Side-chain swaps in a minibinder against a Pseudomonadota thioesterase

Target thioesterase: MTPEQLQQYLYQHIPLSAAMQVSVTSLADDHVTLQAPLTPNINYHETVFGGSASTLAILSAWSLLNTRLHNADLDCTLVIQRNSMEYEKPITGEFTATAYIPITENWEKFLRTFARMGKARITVVSTLRLETDRVGLFQGEFVALQR

Starting binder: DKELEQLLASVKGGSLESIVRTLWLQLGYYSSDLERRLGKEVKKSGGNPKKVFKAQKKVVKELKDKKLKKLFKAFLKEGKKLADQ

The site spans target strands bearing His31, Thr98, Tyr100, Val125, Arg129, Arg134 and Gln139, along with the loop from Ile101 to Thr104. The helical, 85-residue binder faces it mainly with its first three helices. Every swap is in the binder, and every residue numbered above 85 is the target's. Structures and outcomes here are model predictions, so experiments might show something different. Each variant is made from, and compared with, the reference: the best design so far, initially the starting binder.

1. Binder Gln6, in helix 1, touches target Ile103 and hydrogen-bonds to the Glu105 backbone. Gln26, in helix 2, lies against Pro102 and Ile103 and hydrogen-bonds to the backbone of Ile101 and Ile103. What do Q6M and Q26I do together?

Result: The variant is predicted to bind far more weakly, with no reliable placement on the target. Nonpolar side chains may suit this exposed backbone poorly, though the two effects cannot be separated.

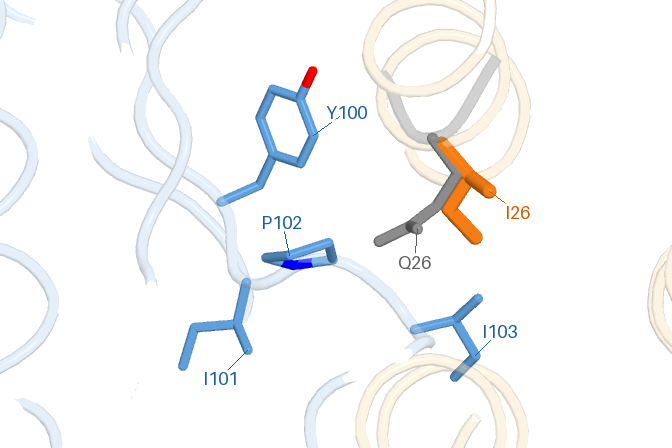
Q26I overlaid on the reference pose, with the old side chain gray, the new one orange, and target Tyr100, Ile101, Pro102 and Ile103 blue. Each close-up shows one of several predicted models, with close polar atoms joined by dashes; the text counts only contacts that most of the models share.

2. Lys43, in binder helix 3, only grazes target Thr132 and Asp133. What if K43N accompanies Q26L, which replaces the loop-binding glutamine?

Result: This is a much poorer predicted binder, and its position is uncertain. Since Lys43 makes so little contact, leucine at 26 is the likelier cause.

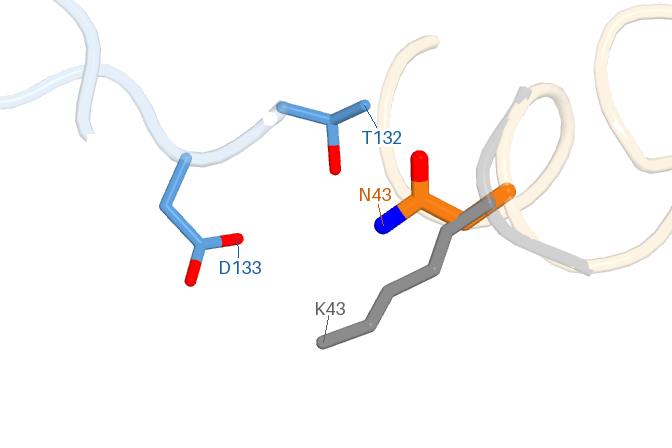
K43N overlaid on the reference pose, beside target Thr132 and Asp133.

3. Tyr29, in binder helix 2, rests against target Tyr100, Pro102 and Val125 and hydrogen-bonds to Gln139. How does Y29S fare with Q26I at the neighboring loop contact?

Result: It underperforms badly in silico, giving no dependable complex. Losing both an aromatic ring and a polar loop contact probably strips the center of the interface.

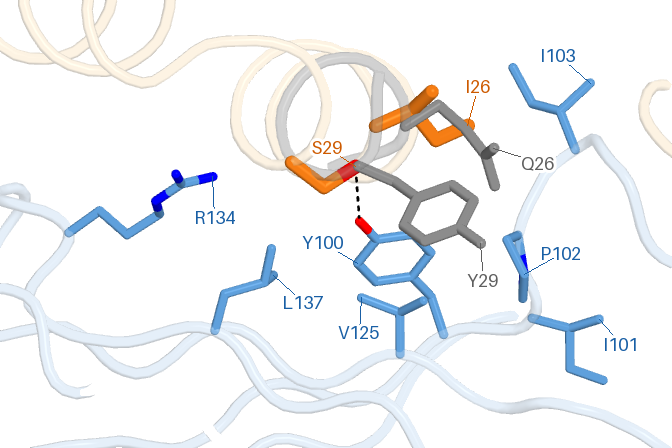
Y29S and Q26I near target Tyr100, Pro102, Ile103 and Val125.

4. Leu25, in binder helix 2, contacts target His31, Thr98 and Tyr100, while Val42 in helix 3 brushes Thr132. What follows from L25V and V42F?

Result: Predicted binding is weaker. Val25 keeps only Tyr100, and binder Glu35 loses its salt bridge to Arg134. Gains elsewhere, including Phe42 against Thr132, do not compensate. Valine may be too short to span the strands.

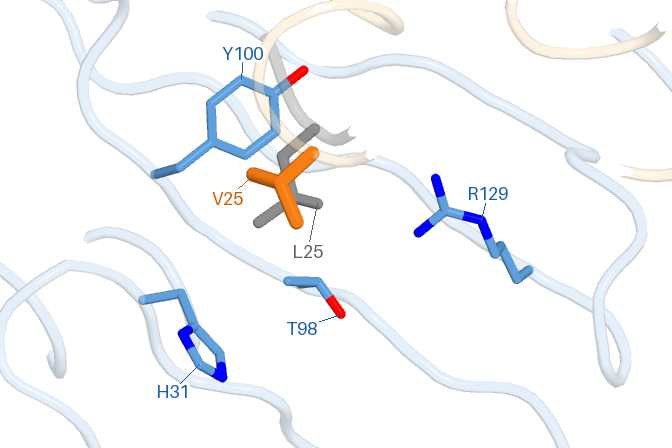
L25V among target His31, Thr98, Tyr100 and Arg129.

5. Gly39, in binder helix 3, scarcely reaches target Thr132. What happens when G39L is paired with Q26F, a ring in place of the amide at the loop backbone?

Result: The variant is predicted to bind much more weakly and has no convincing pose. Phenylalanine offers the backbone no polar partner, although added bulk at 39 could also matter.

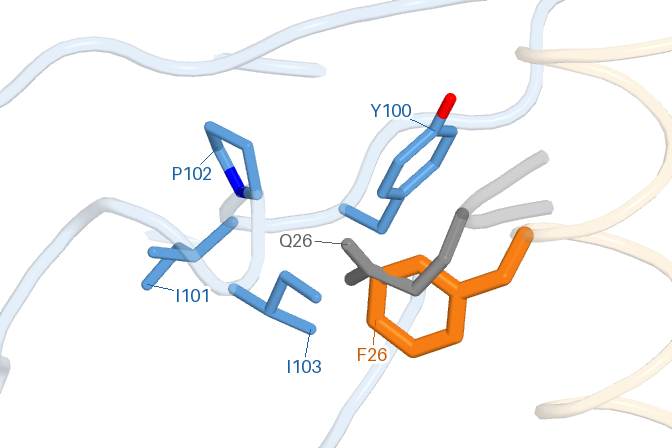
Q26F beside target residues Tyr100 to Ile103.

6. Tyr30, in binder helix 2, covers target Ile103 and Thr104 and hydrogen-bonds to the Thr104 backbone. Next to it, Tyr29 covers Tyr100, Pro102 and Val125. How do Y29A and Y30R perform?

Result: They make a far poorer predicted binder, whose placement is unresolved. Removing adjacent rings probably costs too much packing surface.

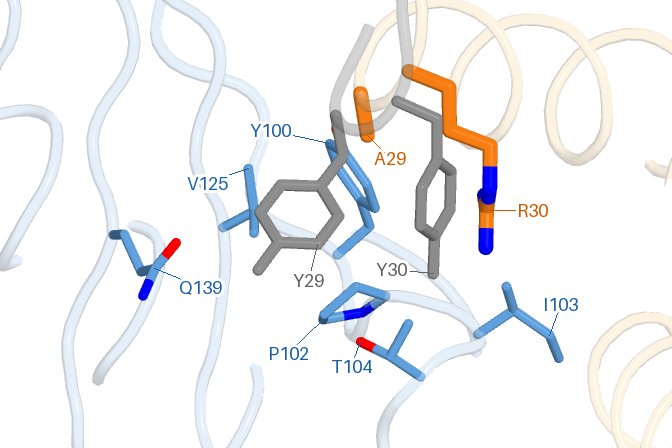
Y29A and Y30R near target Tyr100, Pro102, Ile103, Thr104 and Val125.

7. Arg36, in binder helix 3, forms a salt bridge with target Glu88 but sits near the like-charged Arg134. What does R36E do alongside Y29T, which replaces the ring over Pro102 and Val125?

Result: The pair underperforms in silico. Glu36 pairs with target Lys89 and Thr29 hydrogen-bonds to Tyr100, but the ring's packing is gone and binder Tyr30 releases Thr104. The lost packing plausibly outweighs the new polar contacts.

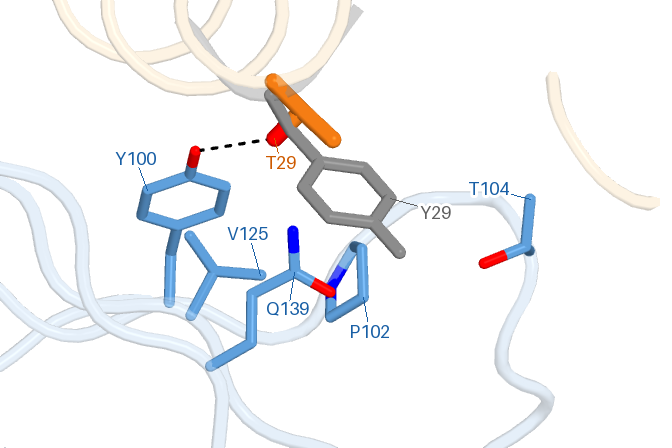
Y29T among target Tyr100, Pro102, Thr104, Val125 and Gln139.

8. Binder Gln6 and Gln26 both touch target Ile103 and bond to nearby backbone. What is the effect of Q6I with Q26F?

Result: Predicted binding is far weaker, and no trustworthy pose emerges. A nonpolar residue at 26 is the feature shared with variants 1, 2, 3 and 5, which points to that position.

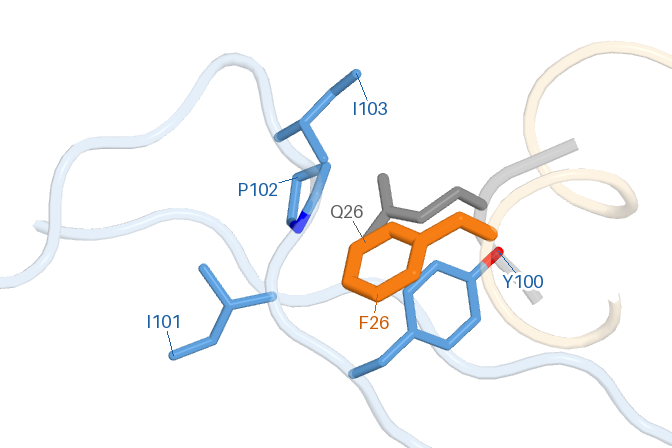
Q26F with target Tyr100, Ile101, Pro102 and Ile103.

9. Ser32, in binder helix 3, lightly touches target Arg134, and Tyr29 occupies the patch around Val125. How do Y29W and S32W compare with the reference?

Result: Predicted binding is about the same, so the reference stays. Trp29 keeps the packing and adds Leu137, but contacts Gln139 without the hydrogen bond. Trp32 leans on Arg134. Position 29 appears to accept another large aromatic.

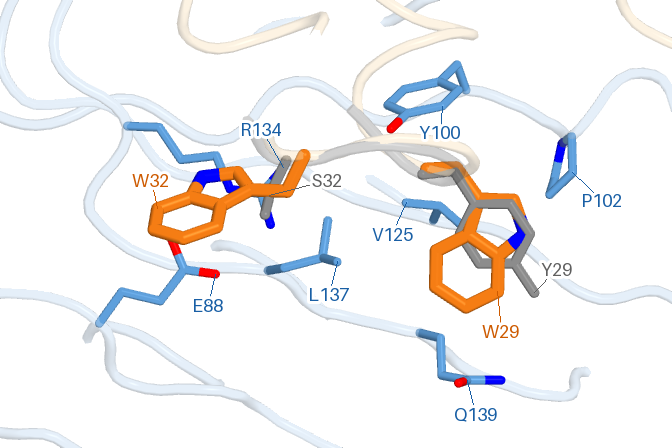
Y29W and S32W near target Tyr100, Val125, Arg134, Leu137 and Gln139.

10. Binder Tyr30 bonds to the target's Thr104 backbone, and Arg36 lies near both Glu88 and Arg134. What comes of Y30F with R36N?

Result: The variant is predicted to bind more tightly and becomes the reference. Phe30 still covers Ile103 and Thr104, so the hydroxyl seems dispensable. Asn36 gives up the salt bridge but ends the repulsion with Arg134, a possible source of the gain. Binder Gln26 also gains Tyr100 and Val42 settles against Thr132, while Leu25 leaves target His31. Neither swap can be credited alone.

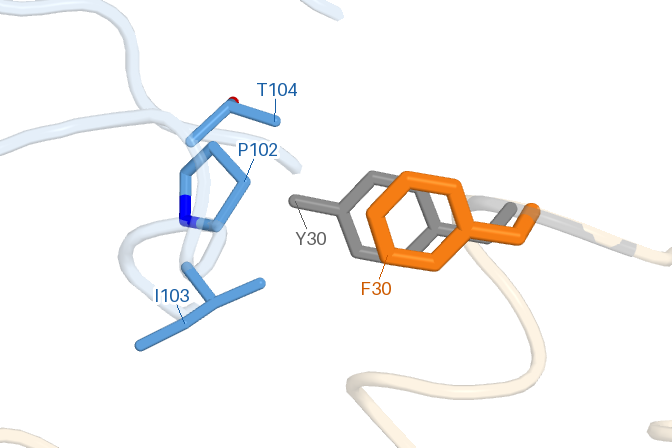
Y30F beside target Pro102, Ile103 and Thr104.

11. Glu3, in binder helix 1, leans against target Ile103. Does E3V change anything?

Result: The variant performs about equally in silico and is not kept. Val3 touches the same residue, suggesting that this contact needs no charge.

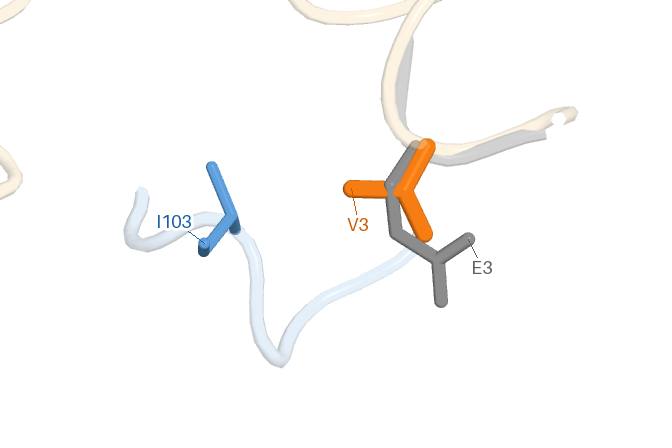
E3V next to target Ile103.

12. Binder Gln26 now contacts target Tyr100 as well as the loop and its backbone. What does Q26H do alone?

Result: Predicted binding holds roughly level, and glutamine stays. His26 touches Tyr100 and Ile103 without the backbone hydrogen bonds. Those bonds therefore seem nonessential, and a polar side chain with enough reach may suffice.

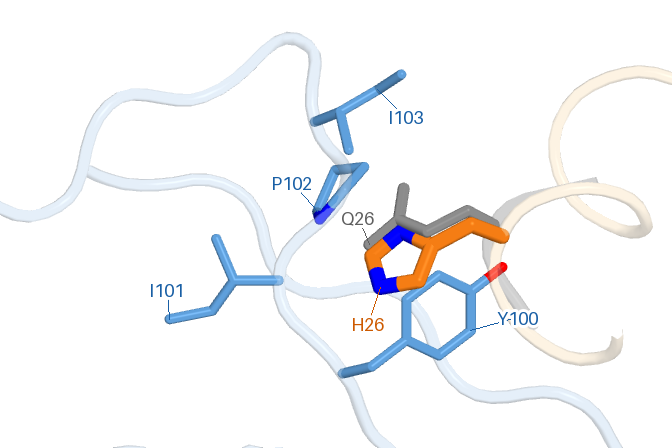
Q26H alongside target residues Tyr100 to Ile103.

13. In the reference, Gln6 touches target Ile103 and bonds to the backbone of Glu105 and Trp107. Lys50, in binder helix 4, has no lasting target contact. How do D6 and E50 fare, introduced by Q6D and K50E?

Result: This is a better predicted binder, and both swaps carry forward. Asp6 loses the old contacts and sits near the like-charged Glu108, while Glu50 still makes no steady contact, so their own contacts do not explain the gain. New salt bridges from binder Lys2 to Glu108 and from Lys43 to Asp133 may contribute.

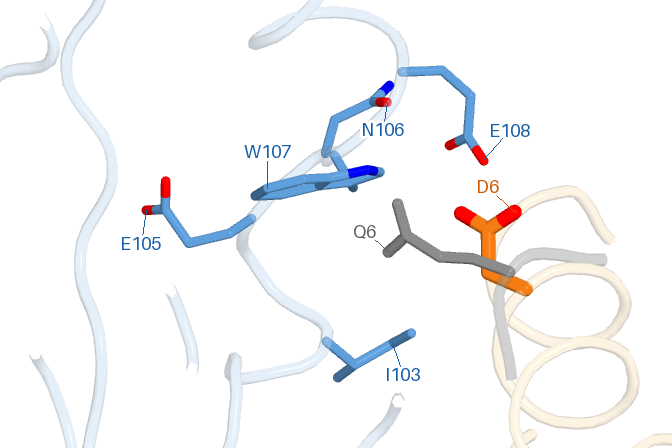
Q6D near target Ile103, Glu105, Trp107 and Glu108.

14. Binder Leu25 rests on target Thr98 and Tyr100, next to Gln26 at the loop. What do L25M and Q26V produce?

Result: The variant underperforms by a wide margin in silico and cannot be placed reliably. Valine fits the pattern of nonpolar residues at 26, leaving methionine's effect unknown.

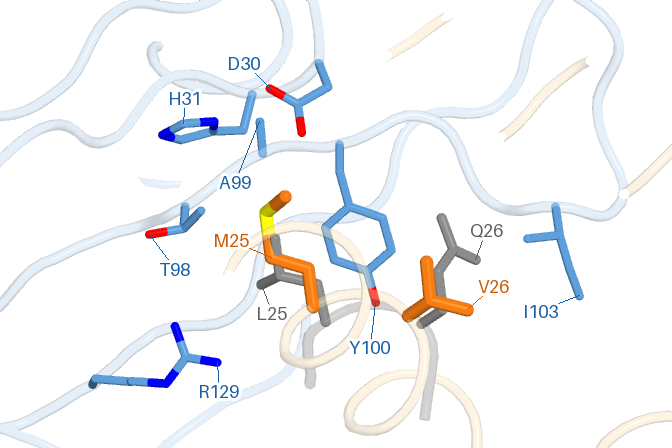
L25M and Q26V near target His31, Thr98, Tyr100 and Ile103.

15. Glu35, in binder helix 3, forms salt bridges with target Arg129 and Arg134. What happens when E35D shortens it?

Result: It is predicted to bind more tightly, making this the new reference. Asp35 keeps both bridges. Binder Trp24 regains contact with Arg129 and Val42 with Thr132, while the Lys43 bridge is lost. The shorter acid may hold the arginines with less loss of flexibility.

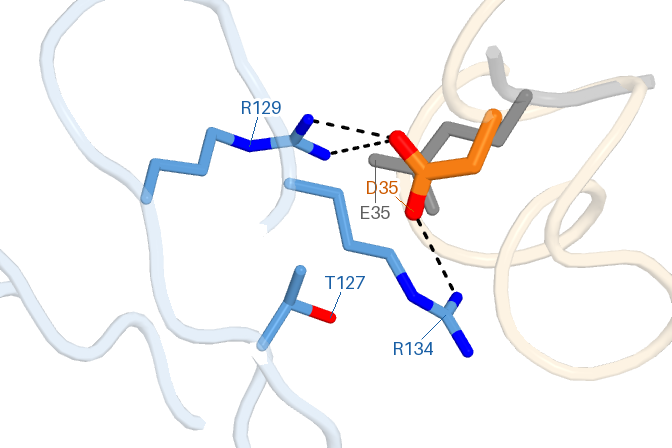
E35D with target Thr127, Arg129 and Arg134.

16. Gly28, in binder helix 2, hydrogen-bonds through its backbone to target Arg134, and Gln26 reaches the loop backbone. How does Q26N with G28S fare?

Result: The pair gives a poorer predicted binder. Ser28 keeps the backbone bond and adds hydrogen bonds to Tyr100 and Thr127, but Asn26 hardly meets Tyr100 or Ile103. Asparagine, though polar, is probably too short.

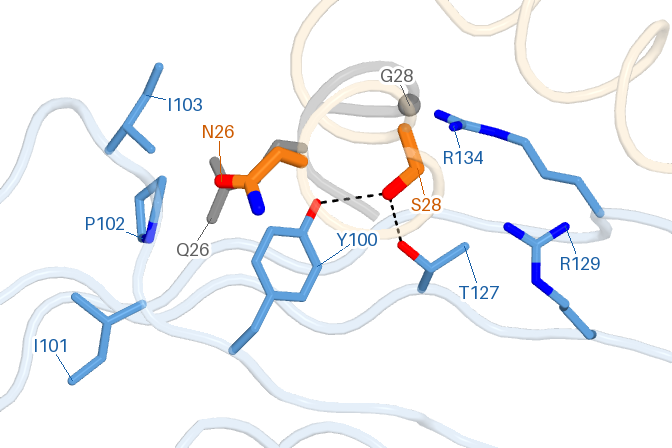
Q26N and G28S near target Tyr100, Ile103, Thr127 and Arg134.

17. Trp24, in binder helix 2, lies against target Arg129 and Thr132. What does W24R do?

Result: Predicted binding is essentially unchanged, and the reference stands. Arg24 hydrogen-bonds to the Thr132 backbone but brings positive charge near Arg129, and these effects may cancel.

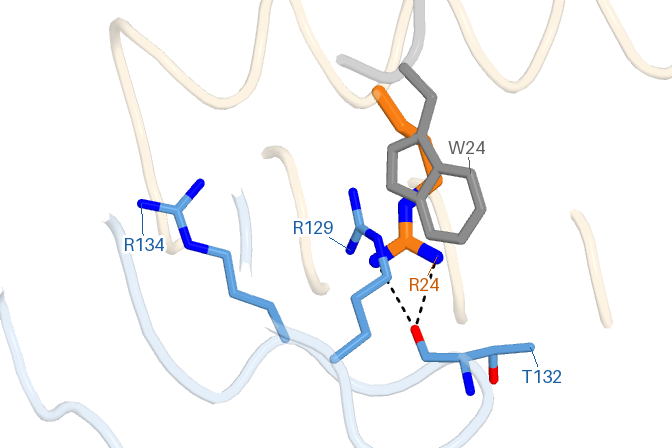
W24R beside target Arg129, Thr132 and Arg134.

The best design is variant 15, a far better predicted binder than the start, with a confidently modelled interface. It carries Q6D, Y30F, E35D, R36N and K50E.

Final binder: DKELEDLLASVKGGSLESIVRTLWLQLGYFSSDLDNRLGKEVKKSGGNPEKVFKAQKKVVKELKDKKLKKLFKAFLKEGKKLADQ

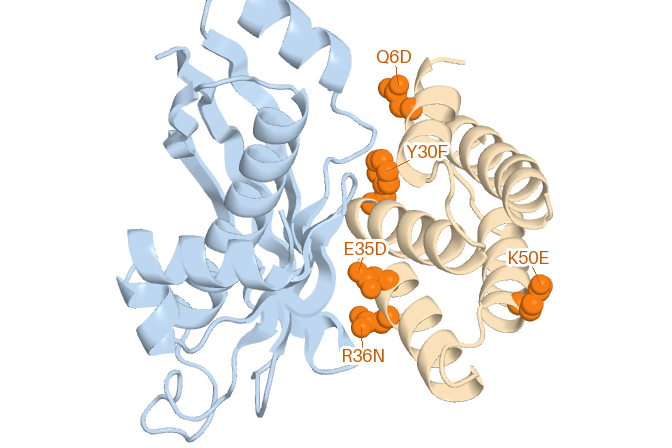
The final complex, with the target pale blue, the binder pale orange and side chains that differ from the start as orange spheres.

Against this target, the predictions favor an interface carried by binder helix 2: leucine at 25 across target Thr98 and Tyr100, glutamine or histidine at 26 beside the loop, a large aromatic at 29 over Tyr100, Pro102 and Val125, and a ring at 30 against Ile103 and Thr104. In helix 3 they favor aspartate at 35 facing target Arg129 and Arg134, and possibly a neutral residue at 36. Acids at 6 and 50 are favored as a pair, while positions 3 and 24 tolerate the swaps tried. Judging from paired swaps, the predictions disfavor nonpolar or shortened side chains at 26, small residues at 29 and a shorter side chain at 25.